Building a Minibinder, Swap by Swap: Pterin-4-alpha-carbinolamine Dehydratase

The target was a putative pterin-4-alpha-carbinolamine dehydratase, and the binder was a small helical protein of 85 residues. Every pose and every verdict on binding here was computed, not measured at the bench.

Target sequence: MTEKLSDETRRTVLQPLLESGWELAEDQDAMHKTFEFDNFVEAFGWMTRVAIWAEKWDHHPEWDNVYKTVNVTLTTHDADGLTTLDAKLARKMDGLYGTEKD

Starting binder sequence: GKDFKNLSDDEIEKLFGKEMKLILKELKEAGIDPKDAKKAVIAAIKKNLKSGALSKFFGSEAKFFSKTAKEAMKDFKKLVKKKKQ

Predicted starting complex, target first:
């Protein structure tokens, strides 16, 4: 079972994500990031690519889309906090976002 | 007129253009057979657009969605014009 990140692992795992724009939530062990795209098709296409991996990994984000903006929240409810699954999905989101800019 | 929820398969493919190629590549990298992947992807896109399934990714209510539908139609028309050029 995936467990909540330990204090040591949190620093190592989360620091690069914080540097890429993820923010820790204030009242829940979760992290947030807003992704901006040039238009709706790119936003939806990015979400579709992320969803492929979310289904493969059986780990899904809390997110919404309004036009070309996607708001994302990651947490693992069964662990009551952030886990390596959240970090893995966050890294995938950032990587796929980078390919939209290429 | 066409709205975002009633696009044909051809219109979906044209609308997504480069994004369709990226989606198919991602499916292949995730281990999904590419032979029927395009049809399945288009069907999933149509289903998600028609049902408003985007709000379900988040568990959010449809209130975020109301502005998106009108704005998406404007962008779709612009994207179709640019794709033809």

The starting design sat on a target surface built from helices and a short strand, rich in aromatic side chains. Binder helices 1 and 2 lay over target Val41, Phe44, Arg49, Ile52 and Trp53. On helix 2, binder Glu26 paired its charge with target Arg49 and hydrogen-bonded to target Trp53, while the backbone of binder Ala30 hydrogen-bonded to target Lys56. Binder helix 3 leaned on target Phe40 and Phe44, and binder helix 5 reached target Phe40, Val41 and Tyr67. One awkward spot was binder Glu19, close to two target acids, Glu42 and Glu100.

Each step made several swaps at once in the template, the best design so far. A variant replaced the template only if it was predicted to bind better.

Step 1. The swaps were p.Phe4Tyr/p.Ala62Met/p.Ala69Leu. Phe4 and Ala62 sat in loops and Ala69 on helix 5, and none held a steady contact with the target. The trio was predicted to strengthen binding and became the template. Tyr4 now packed against target Phe40, Leu69 grazed target Ala51, and Met62 still touched nothing. The whole pose shifted, bringing binder Ile23 to target Arg49 and binder Phe57 to target Phe40. Added nonpolar bulk at position 69 may have suited this greasy surface, but the swaps cannot be separated.

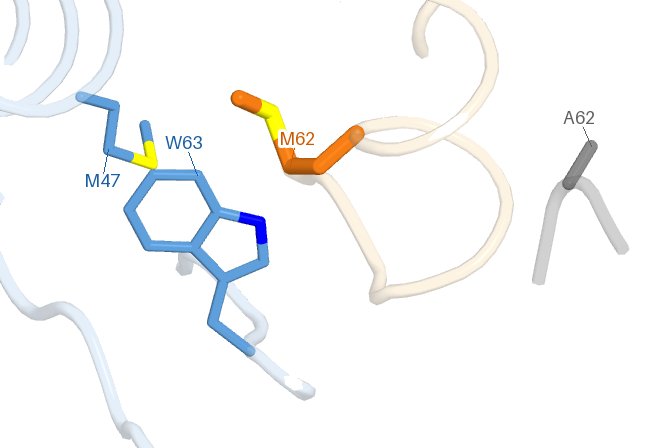
p.Ala62Met near target Met47 and Trp63, with the old side chain gray, the new one orange, target residues blue, and the old binder laid onto the new pose. The close-ups each come from a single predicted structure, whose polar contacts are dashed; the discussion ignores those that don't recur across predictions.

Step 2. Next came p.Leu22Ile/p.Leu27Gly/p.Leu69Lys. On helix 2, Leu22 had lain against target Arg49 and Leu27 against target Ile52; Leu69, on helix 5, had only grazed target Ala51. The calculation strongly disfavored the set, and the template stayed. The model no longer settled on a placement, so there were no new contacts to read. Glycine has no side chain to offer target Ile52, which was one likely cost.

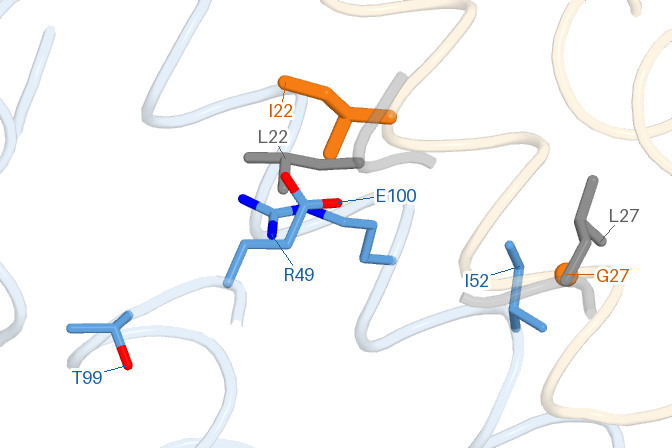
p.Leu22Ile and p.Leu27Gly, with target Arg49, Ile52, Thr99 and Glu100.

Step 3. This step combined p.Phe16Thr/p.Glu19Asn/p.Glu26Phe. Phe16, on helix 1, had covered target Val41 and Phe44. Glu19 had touched target Val41 and Glu42, and Glu26 had held target Arg49 and Trp53 while also touching target Leu96. The variant was expected to reduce affinity severely, leaving the template unchanged. Its docking was too uncertain to interpret. Phenylalanine carries no charge to pair with target Arg49, a plausible part of the loss.

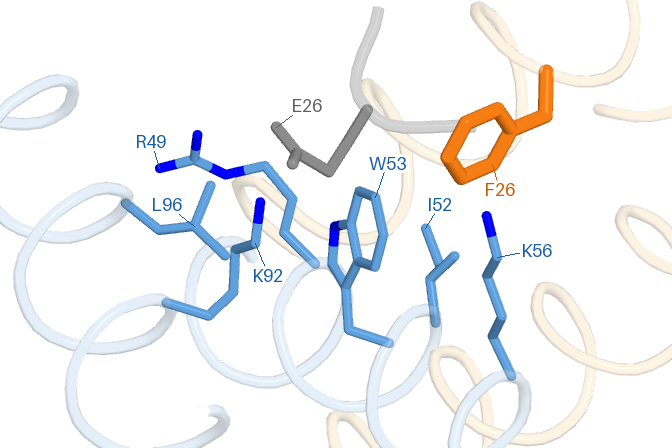
p.Glu26Phe, laid onto the earlier design's pose, with target Arg49, Ile52, Trp53, Lys56, Lys92 and Leu96.

Step 4. Here the swaps were p.Glu19Ala/p.Leu22Gln/p.Ala30Val, all on helix 2. Glu19 had touched target Val41 and Glu42 despite the nearby acids, Leu22 had met target Arg49, and Ala30 had packed on target Trp53 with its backbone bonded to target Lys56. The variant came out behind in the prediction, and the template held. Ala19 kept only a faint touch on target Gly45, and Gln22 still met target Arg49. Val30 spread over target Ile52, Trp53 and Lys56, but binder Glu26 lost its hydrogen bond to target Trp53. Alanine's smaller size probably explains the thinner contact at position 19.

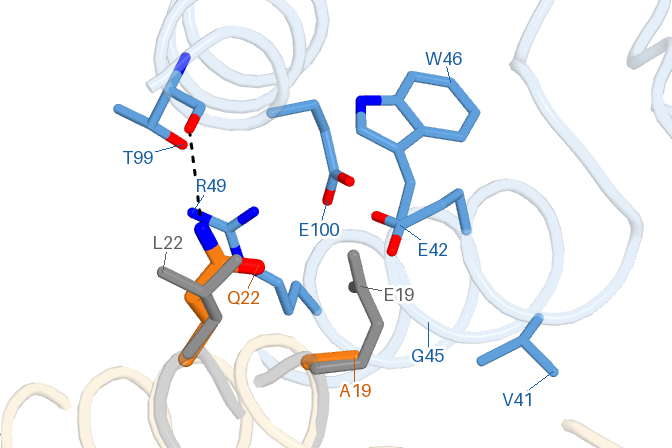
p.Glu19Ala and p.Leu22Gln, with target Val41, Glu42, Gly45, Trp46, Arg49, Thr99 and Glu100.

Step 5. The set was p.Ile23Arg/p.Ala30Leu/p.Phe58Met. Ile23 had packed on target Thr48 and Arg49, Ala30 had sat by target Trp53 and Lys56, and Phe58, on helix 4, had no steady target contact. Together they were predicted to weaken binding by a wide margin, so the template was kept. No dependable arrangement emerged from the model. An arginine at position 23 would have brought positive charge toward target Arg49, which may have hurt.

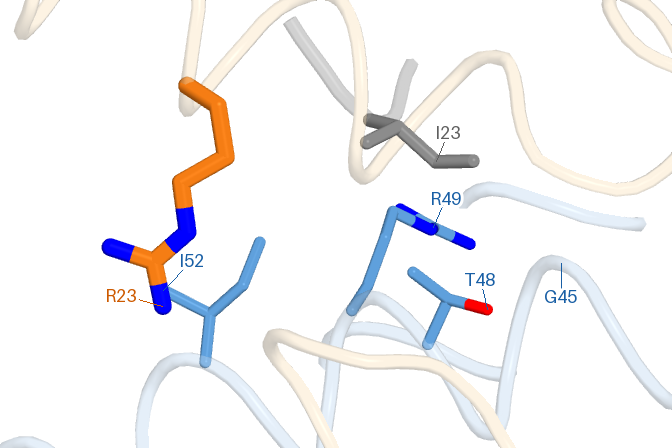
p.Ile23Arg, laid onto the earlier design's pose, with target Gly45, Thr48, Arg49 and Ile52.

Step 6. Then came p.Ile23Gly/p.Glu29Tyr/p.Ile45Val. Ile23 had packed on target Thr48 and Arg49, Glu29 had brushed target Trp53, and Ile45, on helix 3, had leaned on target Phe44. This was expected to hurt badly, and the template survived again. The predicted pose was unreliable, so its contacts could not be compared. Losing the whole isoleucine side chain at position 23 was a likely contributor.

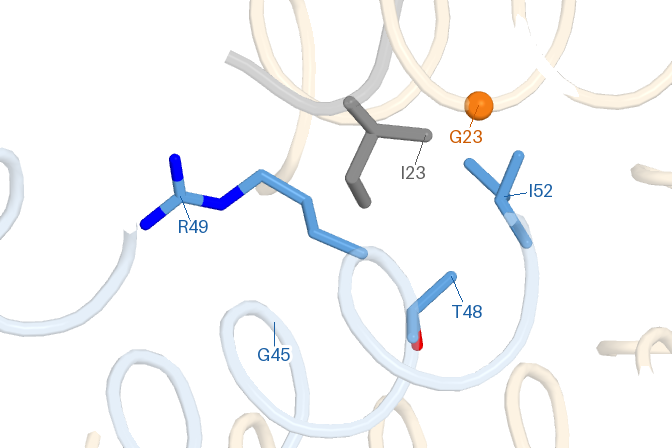
p.Ile23Gly, laid onto the earlier design's pose, with target Gly45, Thr48, Arg49 and Ile52.

Step 7. The swaps were p.Asn48Tyr/p.Lys77Ala/p.Lys84Leu. Asn48, on helix 3, had packed on target Phe44, while Lys77 and Lys84, on helix 5, had no steady partners. The calculation favored the variant, and it became the template. Tyr48 packed on target Phe40 and Phe44 and hydrogen-bonded to target Asn65. Ala77 met target Glu55, and Leu84 met target Lys56. The pose shifted too, and binder Glu19 moved out of the close approach to target Glu42. Tyrosine, both aromatic and polar, seems well matched to this mixed patch.

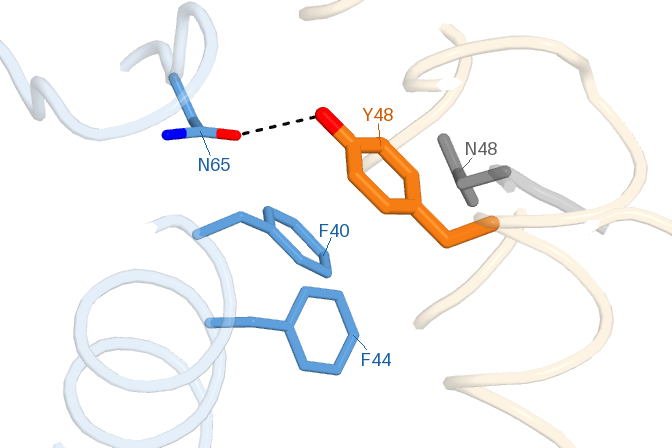
p.Asn48Tyr, with target Phe40, Phe44 and Asn65 and the old binder laid onto the new pose.

Step 8. Now p.Glu19Asn/p.Ile23Glu/p.Ile32Pro went in. Glu19 had packed on target Val41 and Gly45 with target Glu100 nearby, Ile23 had packed on target Gly45 and Thr48, and Ile32 sat in a loop away from the target. The set fell far behind in the prediction, so the template was retained. The model could not place this variant with confidence. Putting a charged glutamate where a nonpolar isoleucine had packed was probably unfavorable.

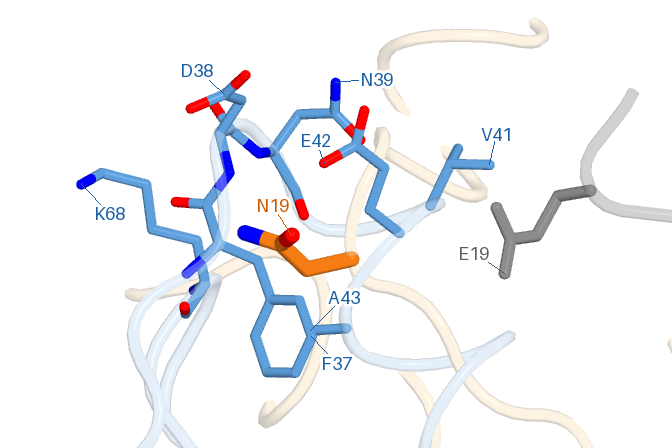
p.Glu19Asn, laid onto the earlier design's pose, with target Phe37, Asp38, Asn39, Val41, Glu42, Ala43 and Lys68.

Step 9. This step tried p.Phe58Gln/p.Phe64Ile/p.Met73His. Phe58 and Phe64 had no steady target contact, while Met73, on helix 5, had packed on target Phe44 and Thr48. The trio was expected to enhance affinity and became the template. His73 packed on target Phe44, Met47 and Thr48 and hydrogen-bonded to target Thr48. Ile64 now touched target Asn65, and Gln58 remained clear of the target. Histidine's polar ring likely helped at position 73, though its share of the gain was not isolated.

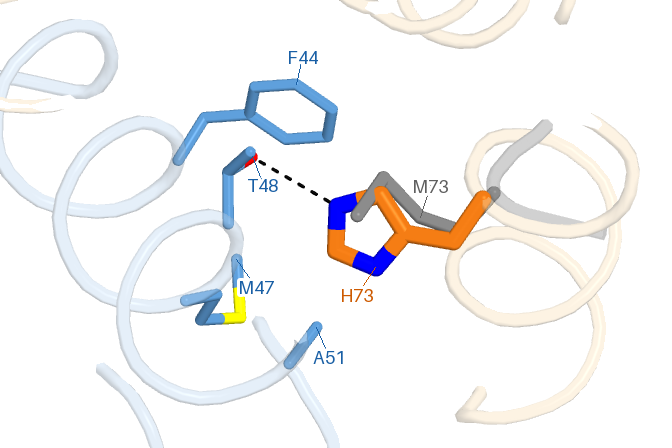
p.Met73His, with target Phe44, Met47, Thr48 and Ala51.

Step 10. The swaps were p.Glu29Val/p.Phe57Met/p.Val80Met. Glu29 had brushed target Trp53, Phe57 had packed on target Tyr67, and Val80 had packed on target Ile52 and Glu55. The prediction dropped sharply, and the template stood. Val29 packed on target Trp53 and Met80 kept both of its partners, but Met57 lost target Tyr67. Binder Glu26 also lost its salt bridge with target Arg49. That missing charge pair was a plausible cost.

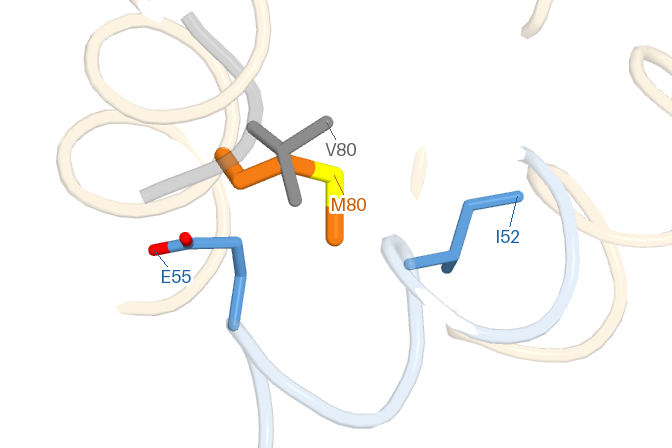
p.Val80Met, with target Ile52 and Glu55.

Step 11. Next were p.Leu27Phe/p.Ala30Ile/p.Lys56Leu. Leu27 had packed on target Ile52, Ala30 had packed on target Trp53 with its backbone bonded to target Lys56, and the binder's own Lys56 had no steady contact. This was predicted to weaken binding greatly, and the template remained. Phe27 kept target Ile52, Ile30 touched target Ile52, Trp53 and Lys56, and Leu56 grazed target Tyr67. The contacts did not clearly explain the drop; extra bulk on helix 2 may have fitted poorly.

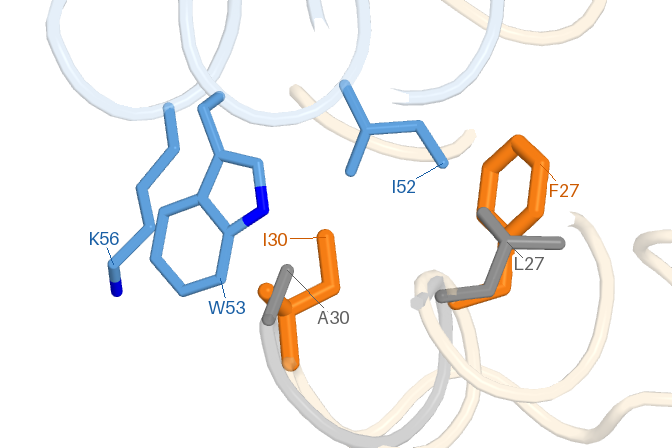
p.Ala30Ile and p.Leu27Phe, with target Ile52, Trp53 and Lys56.

Step 12. The set was p.Leu27Phe/p.Ile45Met/p.Ser66Gln. Leu27 had packed on target Ile52, Ile45 on target Phe44, and Ser66, on helix 5, had skimmed target Trp63 and Asp64. The calculation disfavored it heavily, and the template was untouched. Phe27 held target Ile52, Met45 reached target Phe40 as well as Phe44, and Gln66 packed on target Asp64. Meanwhile, binder Phe57 lost target Tyr67, and binder His73 lost its packing on target Thr48. Those losses may have mattered, but the direct contacts gave no clear cause.

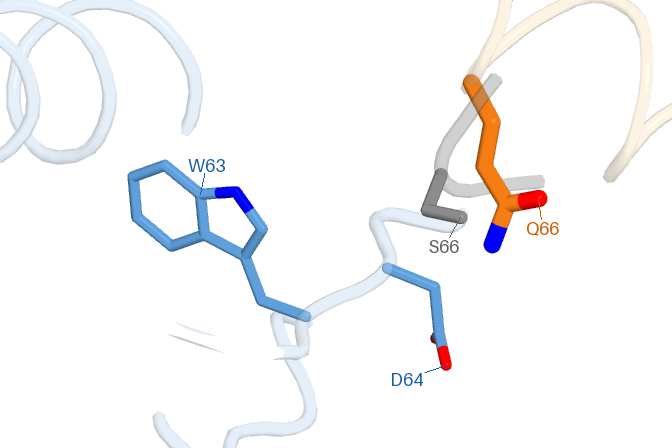
p.Ser66Gln, with target Trp63 and Asp64.

Step 13. Here p.Leu22Met/p.Phe76Trp/p.Leu84Met were combined. Leu22 had packed on target Arg49, Phe76 on target Thr48 and Ile52, and Leu84 on target Lys56. The variant was expected to reduce affinity by a large amount, so the template carried on. Met22 added target Thr99 and Glu100, while Trp76 and Met84 kept their old partners. Elsewhere, binder Ile23 lost target Arg49 and binder Val80 lost target Ile52. Tryptophan's larger size may have disturbed the neighboring fit.

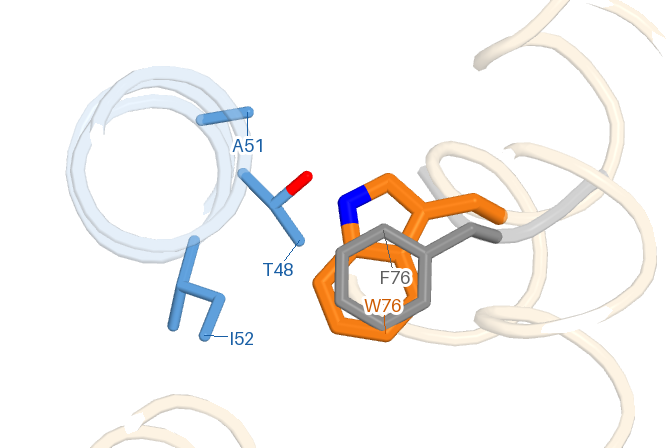
p.Phe76Trp, with target Thr48, Ala51 and Ile52.

Step 14. The swaps were p.Glu19Arg/p.Ala30Leu/p.Phe65Tyr. Glu19 had packed on target Val41, Glu42 and Gly45, its side chain bonded to the backbone of target Trp46; Ala30 had sat by target Trp53 and Lys56; and loop residue Phe65 had grazed target Asp64. The set came out far behind in the prediction, and the template was kept. Arg19 formed salt bridges with target Glu42 and Glu100, yet also sat close to the like charge of target Arg49. Leu30 only grazed target Ile52, Tyr65 grazed target Trp63 and Asp64, and binder Glu26 lost target Trp53. Bulk at position 30 may have outweighed the new charge pairs.

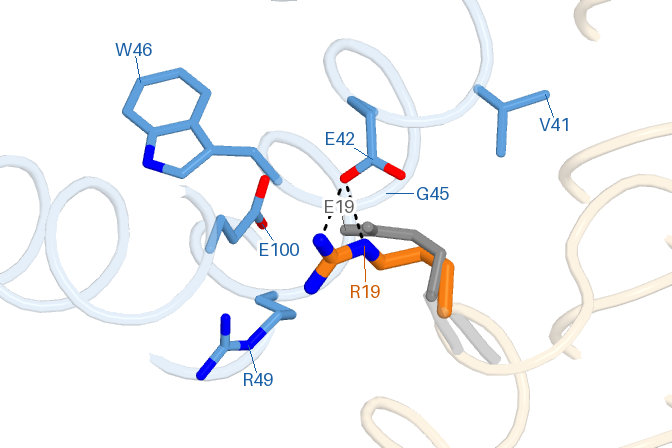
p.Glu19Arg, with target Val41, Glu42, Gly45, Trp46, Arg49 and Glu100.

Step 15. Then came p.Ala40Lys/p.Tyr48Asn/p.Leu54Phe. Ala40 had no steady contact, Tyr48 had packed on target Phe44 and bonded to target Asn65, and Leu54, on helix 4, had packed on target Phe40. Binding was predicted to weaken strongly, and the template stayed put. Asn48 lost its steady contacts, Lys40 made none, and Phe54 covered both target Phe40 and Phe44. Losing the tyrosine's aromatic ring was a likely part of the cost.

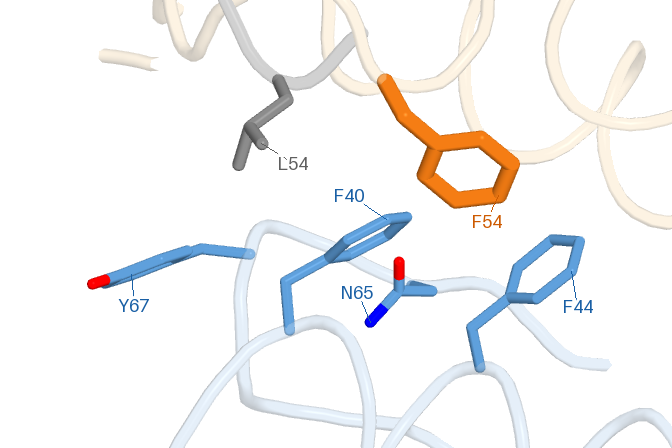
p.Leu54Phe, with target Phe40, Phe44, Asn65 and Tyr67.

Step 16. This step held p.Phe16Met/p.Leu27Tyr/p.Ala72Gly. Phe16 had packed on target Val41 and Phe44, Leu27 on target Ile52, and Ala72 had no steady partner. The set was expected to hurt considerably, and the template did not change. Met16 and Tyr27 kept their partners, and Gly72 still had none. However, binder Tyr48 lost its hydrogen bond to target Asn65, and binder Leu15 lost target Val41. Methionine's lack of an aromatic ring may have mattered beside target Phe44.

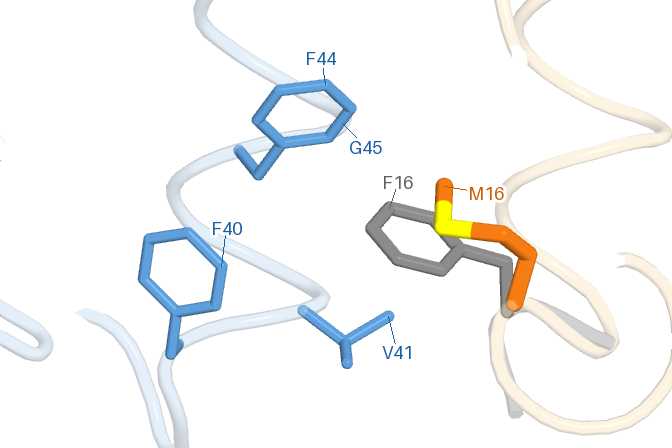
p.Phe16Met, with target Phe40, Val41, Phe44 and Gly45.

Step 17. The swaps were p.Tyr4Gln/p.Ile64Met/p.Ala77Gly. Tyr4 had packed on target Phe40, Ile64 on target Asn65, and Ala77 on target Glu55. The variant was disfavored by the calculation, and the template was not replaced. Gln4 and Met64 lost their steady contacts, and Gly77 only grazed target Glu55. Glutamine has no aromatic ring to set against target Phe40, which probably contributed.

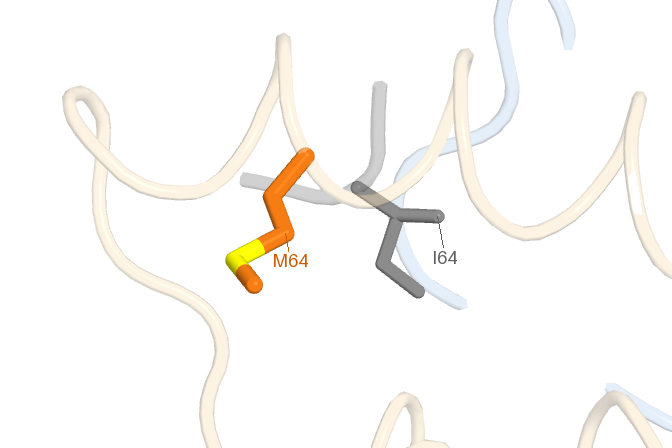
p.Ile64Met, with the old binder laid onto the new pose and no target residue close enough to be drawn.

The best design overall was therefore the one from step 9, predicted to bind far better than the starting design.

Best binder sequence: GKDYKNLSDDEIEKLFGKEMKLILKELKEAGIDPKDAKKAVIAAIKKYLKSGALSKFQGSEMKIFSKTLKEAHKDFAKLVKKKLQ

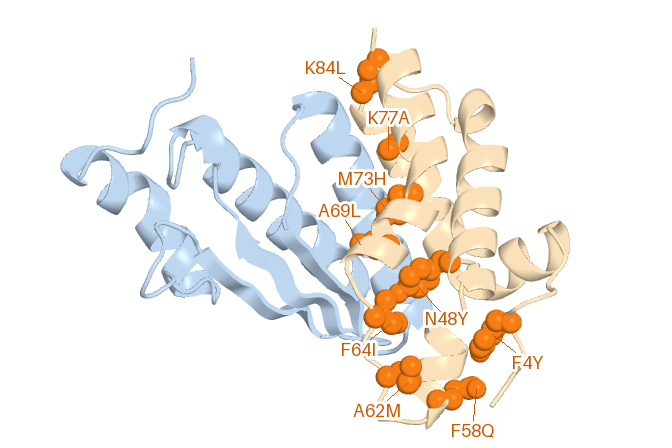
The whole complex, target pale blue and binder pale orange, with side chains that differ from the start as orange spheres.

What did this target want from a binder? The predictions favored a nonpolar and aromatic face with a few well-placed polar groups. On helices 1 and 2, that meant Phe16 against target Val41 and Phe44, Leu22 by target Arg49, Ile23 by target Thr48, and Leu27 against target Ile52. Every replacement tried at these positions belonged to a losing set. Glu26 supplied the acid for target Arg49, and Ala30 was best left small, since valine, leucine and isoleucine all appeared in losing sets. Glu19 was also best kept, despite its acidic neighbors: alanine, asparagine and arginine never came out ahead.

On the other face, Tyr48 suited target Phe44 and Asn65, His73 suited target Phe44 and Thr48, and Tyr4 suited target Phe40. Nonpolar side chains also served at Ile45, Leu54, Ile64, Leu69, Phe76, Val80 and Leu84, with small Ala77 beside target Glu55. The predictions advised against glycine or charge at position 23, loss of the acid at position 26, and added bulk at position 30. More contact alone was no guarantee of a better prediction. Because swaps always came in groups, these remain leanings about each position, not isolated effects.